The starting design is an antibody Fv that sits across a helix and a neighbouring stretch of strands and loops on its target, a DUF4283 domain-containing protein from Buddleja alternifolia.

Target sequence: MRVLKSNPDFDPKDESPILPIWIKVLGLKPYWFHRQFLFHVASLIGKPLKLDEATTEIANPVMARICVEINILERLQQEIPVQVGDKICTLKIQYEGIS

Starting design: VH: QVQLVQSGAEVKKPGASVKVSCKASGYTFTDSGISWVRQAPGQGLEWMGVIYDEDDTSYAQKLQGRVTMTTDTSTSTAYMELRSLRSDDTAVYYCARALPVLFDVWGQGTTVTVSS VL: DIQMTQSPSSLSASVGDRVTITCRASEDIIKYLSWYQQKPGKAPKLLIYAASKLQTGVPSRFSGSGSGTDFTLTISSLQPEDFATYYCQQLYRKSTFGQGTKLEIK

Structure prediction before any mutation:
């Protein structure tokens, strides 16, 4: 995984701004804790690539870690509201290696 | 390989009820919802509701009180029941696999005709 | 309920034309917008989801853009098999569809 920090030499013409970034998705319901649901939710952020092995652990069913291909020059979403039946569940998104 | 197969065409009289089935195969049934969408002759698509499970079901406001959606996980089958039928309920009724951002697999449709 | 308004309601175009269909939501739906193609007597087929993501198996001449309230489906070079009716759908709240755009080939 490539982590971008503040870099005065960064030039979009020399490097693609589209990078694989690990994200943490918090606030999941238990039945959402599977690859298909997680990947389609992550598609609101970028192109999902893979799940972290720890995401399959039952001990943390409210958090998933997903590698997503993201354009880092675009505004990064911090929350994703999901309509579930008549309720709205707001998922929190944390981007690893980006402040 | 992911497939939704619906029950056959129905002819009903006004005031009756209809229950359409939608049998899923090729995926883990409980991993997604089933949404129901209808289309009257010559008209557009009308969302009727979605069921993820017993506790996470939502219906279109205009159908609230007349529609019930259920699932049977042991048979991977979803059901949509529409009560107190009127002639303007004549439509093709579709089921679709539902996720938060898409309906990716659709059943073949079930024609329901309501006539006196 | 969130109303989805498509423009135009119908459209005639020639093979090779660039076709643009728009969809406007009555309130901010972020990127919870999908596009479907429907041919007569068939179920709808998913083209675009999350405003801009191309569904597997859909030709790259189809593209989607927009966020918030204004969304666009574009066919960059119209083909004879693209004769169909196109629907947008919001999935932000209780779902609703646009009224449809009938695309006819000249």
């Amino acid at each position: 995984m490539r982590v971008l920090k503040s870099n005065p030499d960064f030039d979009p013409k020399d490097e693609s701004p589209i990078l694989p970034i690990w994200i943490k998705v918090l606030g999941l319901k238990p039945y959402w804790f599977h690859r298909q649901f997680l990947f389609h939710v992550a598609s609101l952020i970028g192109k999902p690539l893979k799940l972290d092995e720890a995401t399959t652990e039952i001990a943390n069913p409210v958090m998933a870690r997903i590698c997503v291909e993201i354009n880092i020059l675009e505004r990064l979403q911090q929350e994703i509201p999901v309509q579930v039946g008549d309720k709205i569940c707001t998922l929190k998104i944390q981007y690893e290696g980006i402040s | 390989q992911v497939q939704l197969v619906q029950s056959g065409a129905e002819v009903k009289k006004p005031g009756a009820s209809v229950k359409v089935s939608c049998k899923a195969s090729g995926y883990t049934f409980t991993d997604s919802g089933i949404s129901w969408v209808r289309q009257a002759p010559g008209q557009g698509l009308e969302w009727m509701g979605v069921i993820y499970d017993e506790d996470d079901t939502s219906y279109a406001q205009k159908l609230q009180g007349r529609v019930t959606m259920t699932t049977d996980t042991s048979t991977s089958t979803a059901y949509m029941e529409l009560r107190s039928l009127r002639s303007d309920d004549t439509a093709v009724y579709y089921c679709a696999r539902a996720l938060p951002v898409l309906f990716d697999v659709w059943g073949q449709g079930t024609t329901v005709t309501v006539s006196s | 309920d969130i109303q989805m308004t498509q423009s135009p309601s119908s459209l005639s175009a020639s093979v090779g034309d660039r076709v643009t269909i728009t969809c406007r939501a009555s309130e901010d739906i972020i990127k919870y917008l999908s596009w479907y193609q429907q041919k007569p007597g068939k179920a709808p087929k998913l083209l675009i989801y999350a405003a801009s993501k191309l569904q597997t198996g859909v030709p790259s001449r189809f593209s989607g853009s927009g966020s918030g309230t204004d969304f666009t489906l574009t066919i960059s070079s119209l083909q004879p098999e693209d004769f169909a009716t196109y629907y947008c759908q919001q999935l932000y709240r209780k779902s609703t569809f646009g009224q449809g755009t009938k695309l006819e080939i000249k």

None of these binders was made or tested, so every structure and outcome is a prediction. H: and L: mark the binder's heavy and light chains, each numbered sequentially rather than by an antibody scheme. Residues without a prefix belong to the target.

CDR-H3 lays H:L99, H:P100, H:V101 and H:L102 along the helix that carries Q36, F37, H40 and L44. Beside it, L:Y32 rests on L44 and hydrogen-bonds to the backbone of P81. Salt bridges link H:D56 to K29 and K87, and L:K94 to D86. Each candidate makes one or more swaps in the working design, meaning the best so far, and is compared with it.

## Candidate 1: CDR-L1 and CDR-L3

Q: What does L:Y32L/L:R93S do to the interaction with the target?

A: It is predicted to loosen it greatly. Leucine lacks the hydroxyl of L:Y32, which hydrogen-bonds to P81, and serine is much shorter than L:R93, which lies against I88. No reliable pose emerges, and the two effects cannot be separated.

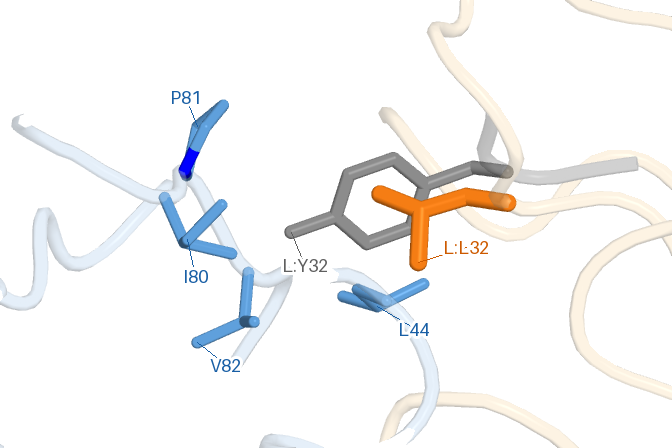
L:Y32L beside L44, I80, P81 and V82, with the old side chain gray, the new one orange and target residues blue. In every panel, a dashed line is a polar contact in that particular model; the text goes by what most predictions agree on, which may be fewer bonds.

## Candidate 2: CDR-L3

Q: How does L:R93T affect complex formation?

A: Complex formation is predicted to be strongly disfavoured. A long, charged side chain on I88 becomes short and neutral, and the binder can no longer be placed with confidence. That contact alone does not explain so large an effect.

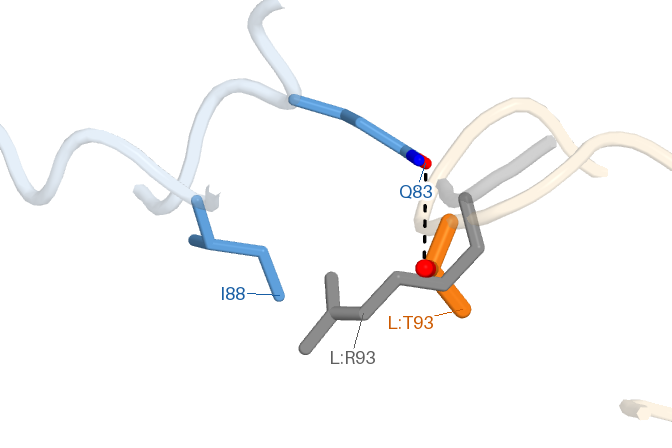
L:R93T near Q83 and I88.

## Candidate 3: the heavy-chain loops

Q: H:D31L/H:S58L/H:L102A: keep or toss, binding-wise?

A: Toss; predicted binding is far worse. In the working design, H:D31 meets H34, H:S58 hydrogen-bonds to D86 and H:L102 leans on H40. Losing the serine hydroxyl or the bulk against H40 could matter, but there is no dependable pose to check.

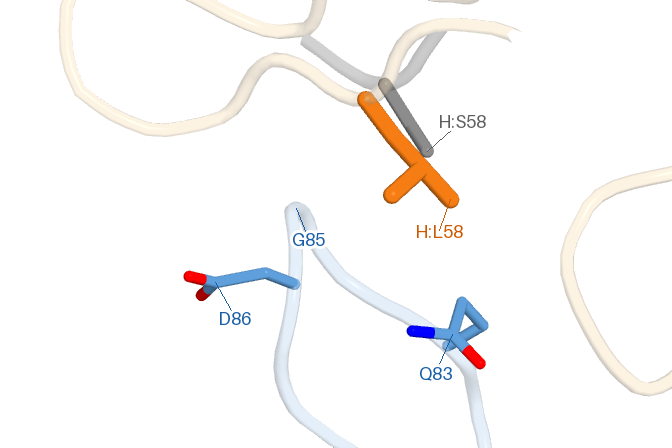
H:S58L beside Q83, G85 and D86.

## Candidate 4: CDR-H3

Q: What does H:L99F do to the interaction?

A: It is predicted to tighten it, and the swap joins the working design. Phenylalanine touches Q36, F37 and H40, just as leucine does. Since the partners are unchanged, the likely gain is fit: a broad, flat ring may cover this partly aromatic helix face better.

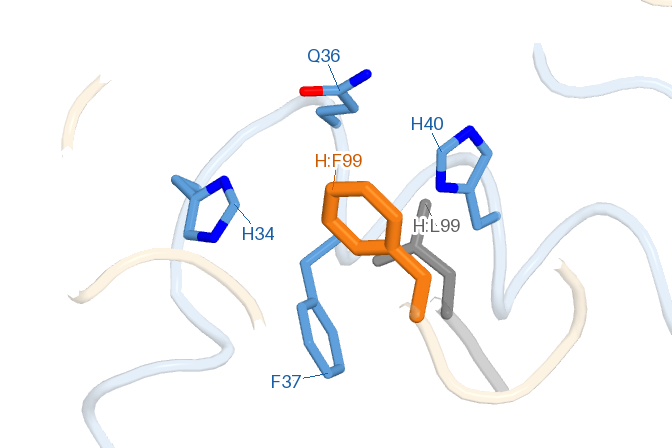
H:L99F among H34, Q36, F37 and H40.

## Candidate 5: the base of CDR-H3

Q: What outcome is expected for complex formation with H:R97Q?

A: It is predicted to be heavily disfavoured. H:R97 only grazes Q36, yet glutamine leaves the pose uncertain. Target contacts do not account for this; the arginine may instead help shape the loop.

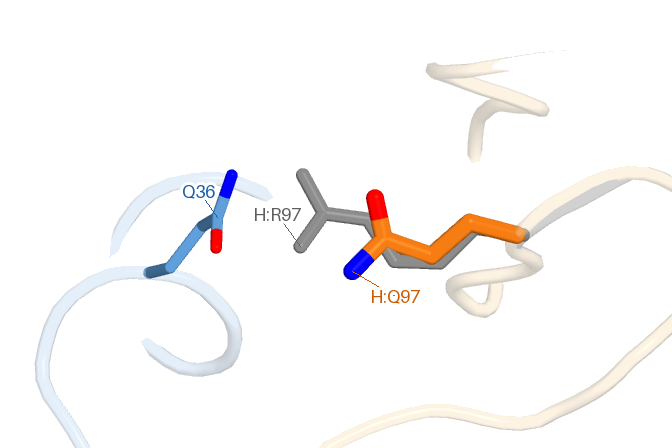
H:R97Q near Q36, laid onto the working design's pose.

## Candidate 6: CDR-H2

Q: H:Y52L/H:S58K: keep or toss?

A: Toss; computed binding worsens sharply. H:Y52 nestles against Y31, F37 and V84, while H:S58 sits on G85 and D86 and hydrogen-bonds to the latter. Leucine may cover less surface, and lysine may be too long despite its attraction to aspartate. Without a trustworthy pose, both ideas remain guesses.

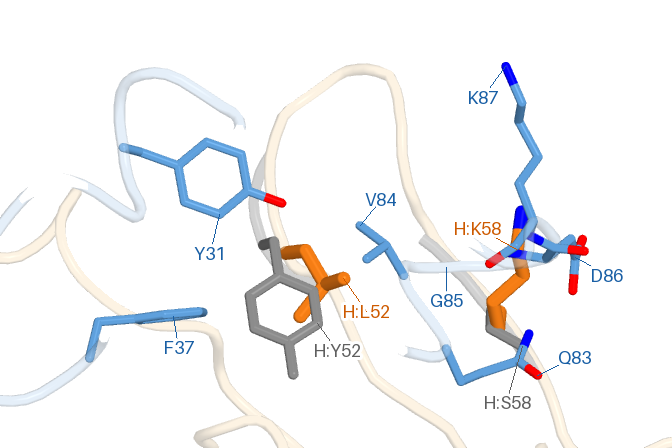
H:Y52L/H:S58K near Y31, F37, V84 and D86, overlaid on the working design's pose.

## Candidate 7: CDR-H3 and CDR-L3

Q: What does H:V101I/L:R93F do to the interaction?

A: It tightens the modelled interaction, and both swaps carry forward. H:I101 keeps valine's partners, H40 and L44, with slightly more nonpolar bulk. Where arginine meets only I88, L:F93 also spreads over Q83, D86 and K87. Elsewhere, H:D56 trades its K29 salt bridge for a hydrogen bond to the G85 backbone. Fuller packing is a plausible cause, but neither swap can take the credit alone.

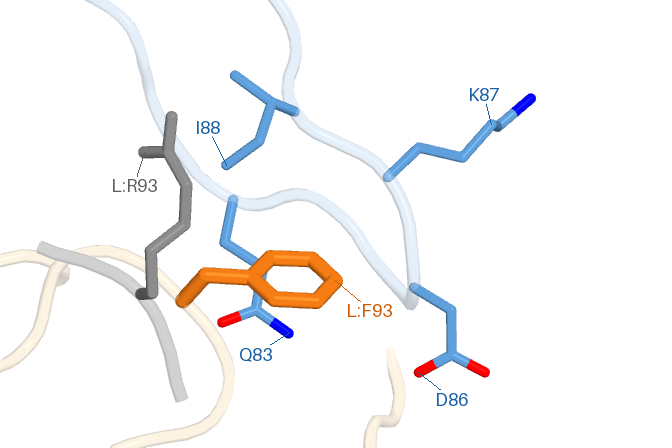
L:R93F with Q83, D86, K87 and I88.

## Candidate 8: CDR-H1, CDR-H3 and CDR-L3

Q: How does complex formation respond to H:D31E/H:R97F/L:Y92H?

A: It is predicted to be disfavoured. H:E31 stays on H34, while H:F97 loses arginine's faint touch on Q36. L:H92 gives up tyrosine's seat on P81 and I88 and merely brushes Q83 and I88. Thinner packing there, or altered support for CDR-H3, could be responsible.

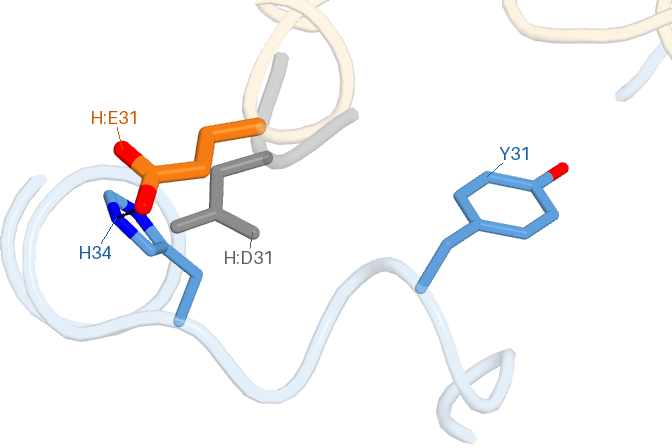
H:D31E next to Y31 and H34.

## Candidate 9: CDR-L3

Q: L:Y92R: keep or toss, binding-wise?

A: Toss; binding is expected to worsen. Tyrosine lies against P81 and I88, whereas arginine only skims P81 and Q83. This isolated swap suggests that a flexible, charged side chain suits the nonpolar patch poorly, although contacts around H:D56 also rearrange.

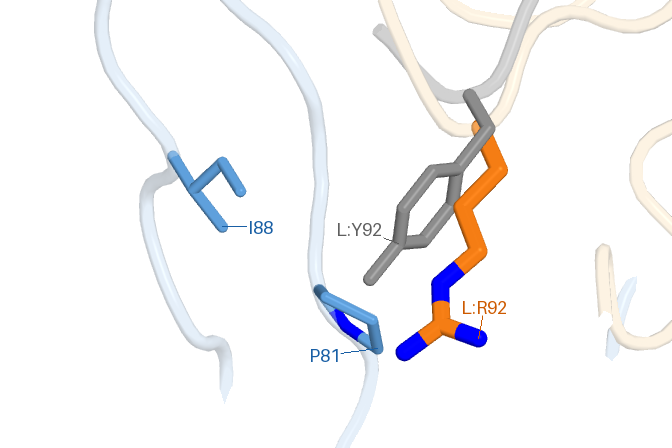
L:Y92R beside P81 and I88.

## Candidate 10: CDR-H3, CDR-L1 and CDR-L3

Q: What does H:R97P/L:Y32R/L:K94R do to the interaction?

A: It is predicted to loosen it. L:R32 preserves the L44 contact and the hydrogen bond to P81, and L:R94 preserves the bonds to Q83 and D86. H:P97 loses the light contact with Q36. The whole pose shifts, taking H:D31 from H34 to R35 and F39. Proline's constrained backbone may reshape CDR-H3, but its effect is not isolated.

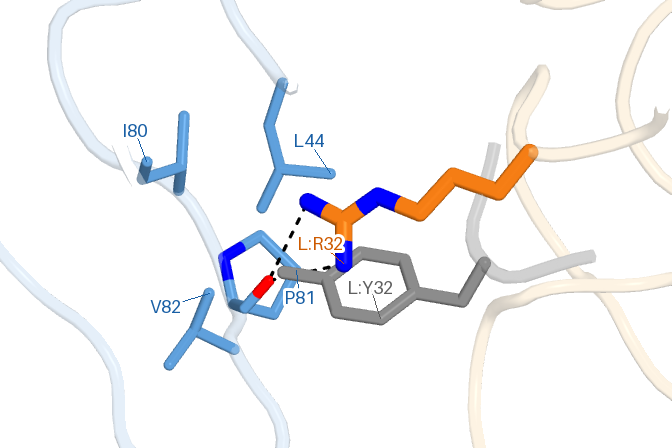
L:Y32R with L44, I80, P81 and V82.

## Candidate 11: CDR-H2, CDR-H3 and CDR-L1

Q: What is the outlook for complex formation with H:D56V/H:F99M/L:Y32V?

A: It is computed to be less favourable. Valine at H:56 cannot make aspartate's hydrogen bonds to Y31 and the G85 backbone. H:M99 keeps Q36 and H40 but loses F37, and L:V32 keeps L44 but loses the bond to P81. Each swap removes something, so any of them may contribute.

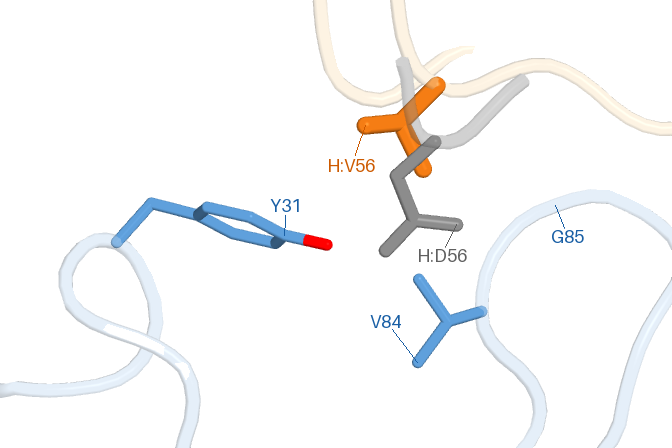
H:D56V near Y31, V84 and G85.

## Candidate 12: CDR-H3, CDR-L2 and CDR-L3

Q: H:F99L/L:K53I/L:F93R: keep or toss?

A: Toss; predicted binding falls steeply. H:L99 loses touch with F37, L:I53 forfeits lysine's hydrogen bond to the G46 backbone, and L:R93 retreats from phenylalanine's wider footprint to I88 alone. Undoing H:L99F probably contributes, given candidate 4, but its share is unknown.

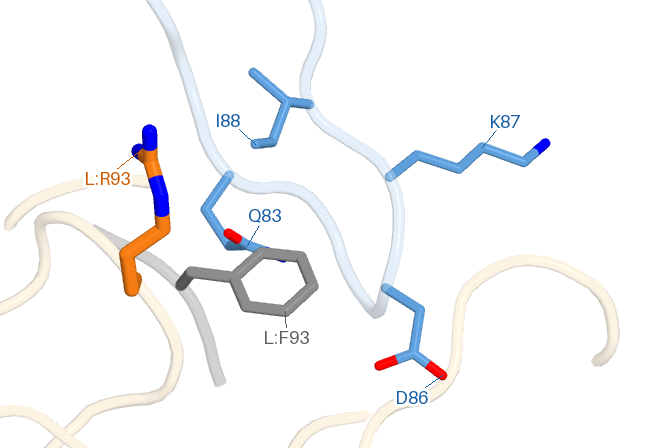
L:F93R beside Q83, D86, K87 and I88.

## Candidate 13: CDR-H3 and the light-chain framework

Q: What does H:F99R/L:Y49Q do to the interaction?

A: It is expected to loosen it severely. H:F99 covers Q36, F37 and H40, while L:Y49 hardly reaches S43. Replacing the ring on the helix with a charge is the more obvious suspect, but the framework swap could also matter, and no convincing pose is available to settle it.

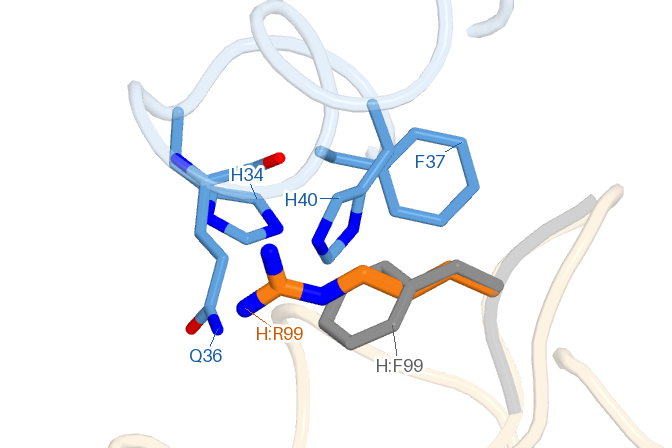
H:F99R near H34, Q36, F37 and H40, superimposed on the working design's pose.

## Candidate 14: CDR-H1, CDR-L1 and CDR-L3

Q: How does H:S32D/L:Y32N/L:Y92I affect complex formation?

A: It is predicted to leave it about the same, so the working design stands. Neither residue at H:32 makes steady contact. L:N32 stays on L44 without the bond to P81, and L:I92 keeps P81 but not I88. New contacts elsewhere, including a salt bridge from L:K31 to E74, may offset these losses.

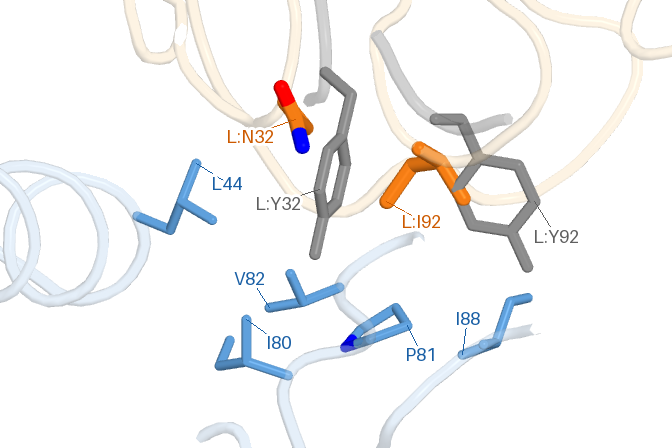
L:Y32N/L:Y92I with L44, P81 and I88.

## Candidate 15: CDR-H1, CDR-H3 and CDR-L3

Q: H:S32H/H:I101M/L:K94R: keep or toss, binding-wise?

A: Toss; modelled binding worsens. H:H32 gains a hydrogen bond to Q36, H:M101 still meets H40 and L44, and L:R94 retains the bonds to Q83 and D86. Nearby, the packing of L:Y32 moves from L44 to P81. These contacts do not clearly explain the decline, and an added hydrogen bond evidently guarantees no gain.

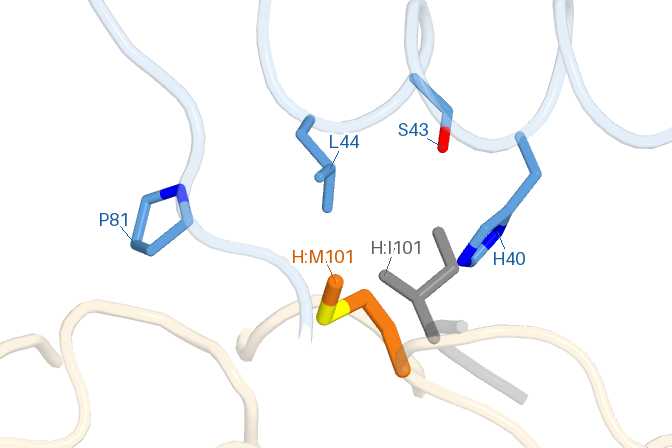
H:I101M among H40, S43, L44 and P81.

## Candidate 16: CDR-H2, CDR-L1 and CDR-L3

Q: What does H:S58G/L:I30F/L:F93T do to the interaction?

A: It is predicted to tighten it, and all three swaps enter the working design. L:F30 lies on L44 and Q77, whereas isoleucine touches P81. H:G58 gives up serine's hydrogen bonds to Q83 and D86, but neighbouring H:T57 now bonds backbone to backbone with D86, and H:D56 pairs with K87. L:T93 sheds phenylalanine's broad contact and only grazes Q83.

The new ring and a closer backbone fit may outweigh the losses, though no swap is isolated. Threonine at L:93 fares very badly in candidate 2, so its effect appears to depend on the surrounding design.

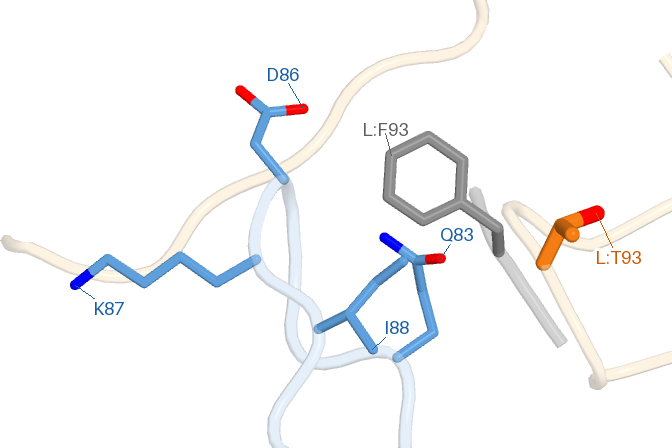
L:F93T near Q83, D86, K87 and I88.

## Candidate 17: CDR-H2

Q: What outcome is expected for complex formation with H:D53F?

A: It is predicted to be essentially unaffected, and the swap is not adopted. Aspartate has no lasting target contact here, while phenylalanine reaches Y31. Meanwhile H:D56 comes away from V84, so gain and loss may cancel.

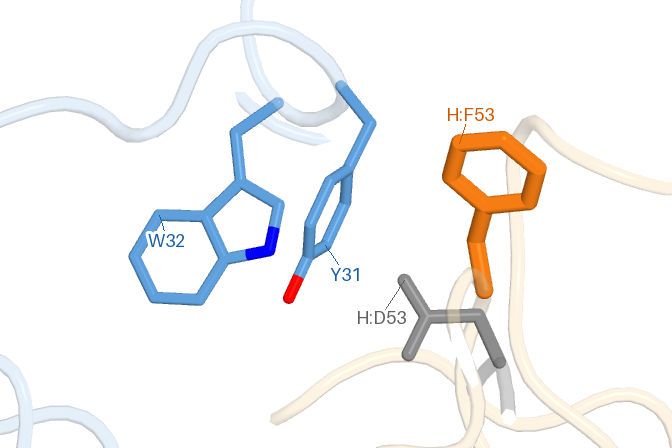
H:D53F beside Y31 and W32.

## Candidate 18: CDR-L1 and CDR-L3

Q: L:K31Q/L:Y92W: keep or toss?

A: Toss; binding is predicted to be much weaker. L:Q31 exchanges lysine's salt bridge to E74 for contact with L44 and a hydrogen bond to its backbone. L:W92 keeps P81 and adds I88, but nearby L:K94 loses its salt bridge to D86. The lost charge pairs may cost more than the extra packing returns.

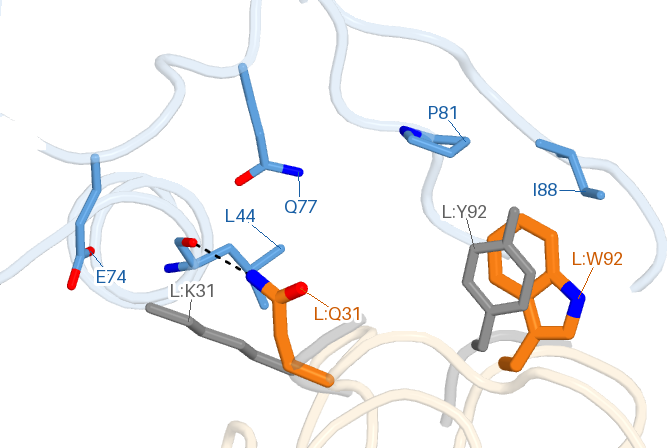
L:K31Q/L:Y92W with L44, E74, Q77, P81 and I88.

## The final design

Candidate 16 is the best overall, with a confidently modelled interface and far better predicted binding than the starting design. It differs from the start by H:S58G/H:L99F/H:V101I/L:I30F/L:R93T.

Final sequence: VH: QVQLVQSGAEVKKPGASVKVSCKASGYTFTDSGISWVRQAPGQGLEWMGVIYDEDDTGYAQKLQGRVTMTTDTSTSTAYMELRSLRSDDTAVYYCARAFPILFDVWGQGTTVTVSS VL: DIQMTQSPSSLSASVGDRVTITCRASEDIFKYLSWYQQKPGKAPKLLIYAASKLQTGVPSRFSGSGSGTDFTLTISSLQPEDFATYYCQQLYTKSTFGQGTKLEIK

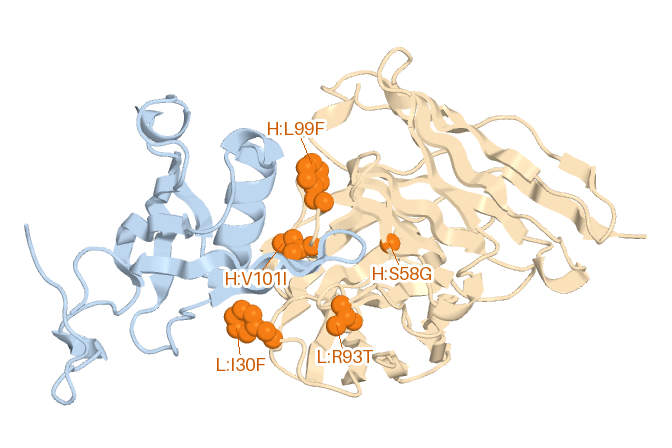
The whole final complex, with the target pale blue, the binder pale orange and side chains that differ from the start as orange spheres.

## What this target wants

The predictions favour nonpolar cover for the target's helix: H:F99 on Q36 and H40, H:P100 on F37 and neighbouring V82, H:I101 on H40 and L44, and H:L102 on H40. Phenylalanine at H:99 is the only improvement shown by a swap on its own. The rings of L:F30, L:Y32 and L:Y92 extend this cover over L44, Q77 and P81, although asparagine at L:32 and isoleucine at L:92 are tolerated in one combination.

Around that core, the predictions favour complementary charges: an acid at H:56 for K87, and lysines at L:31 and L:94 for E74 and D86. A small residue appears to suit H:58, where glycine accompanies a backbone hydrogen bond from H:T57 to D86. The best choice at L:93 seems to depend on context.

The clearest swaps to avoid are L:Y92R and H:R97Q, each predicted to weaken binding on its own. Every candidate that replaces H:R97 does worse, although that arginine scarcely meets the target. Combined swaps argue more tentatively against bulk at H:58, removing the ring at H:99 and breaking the light chain's salt bridges.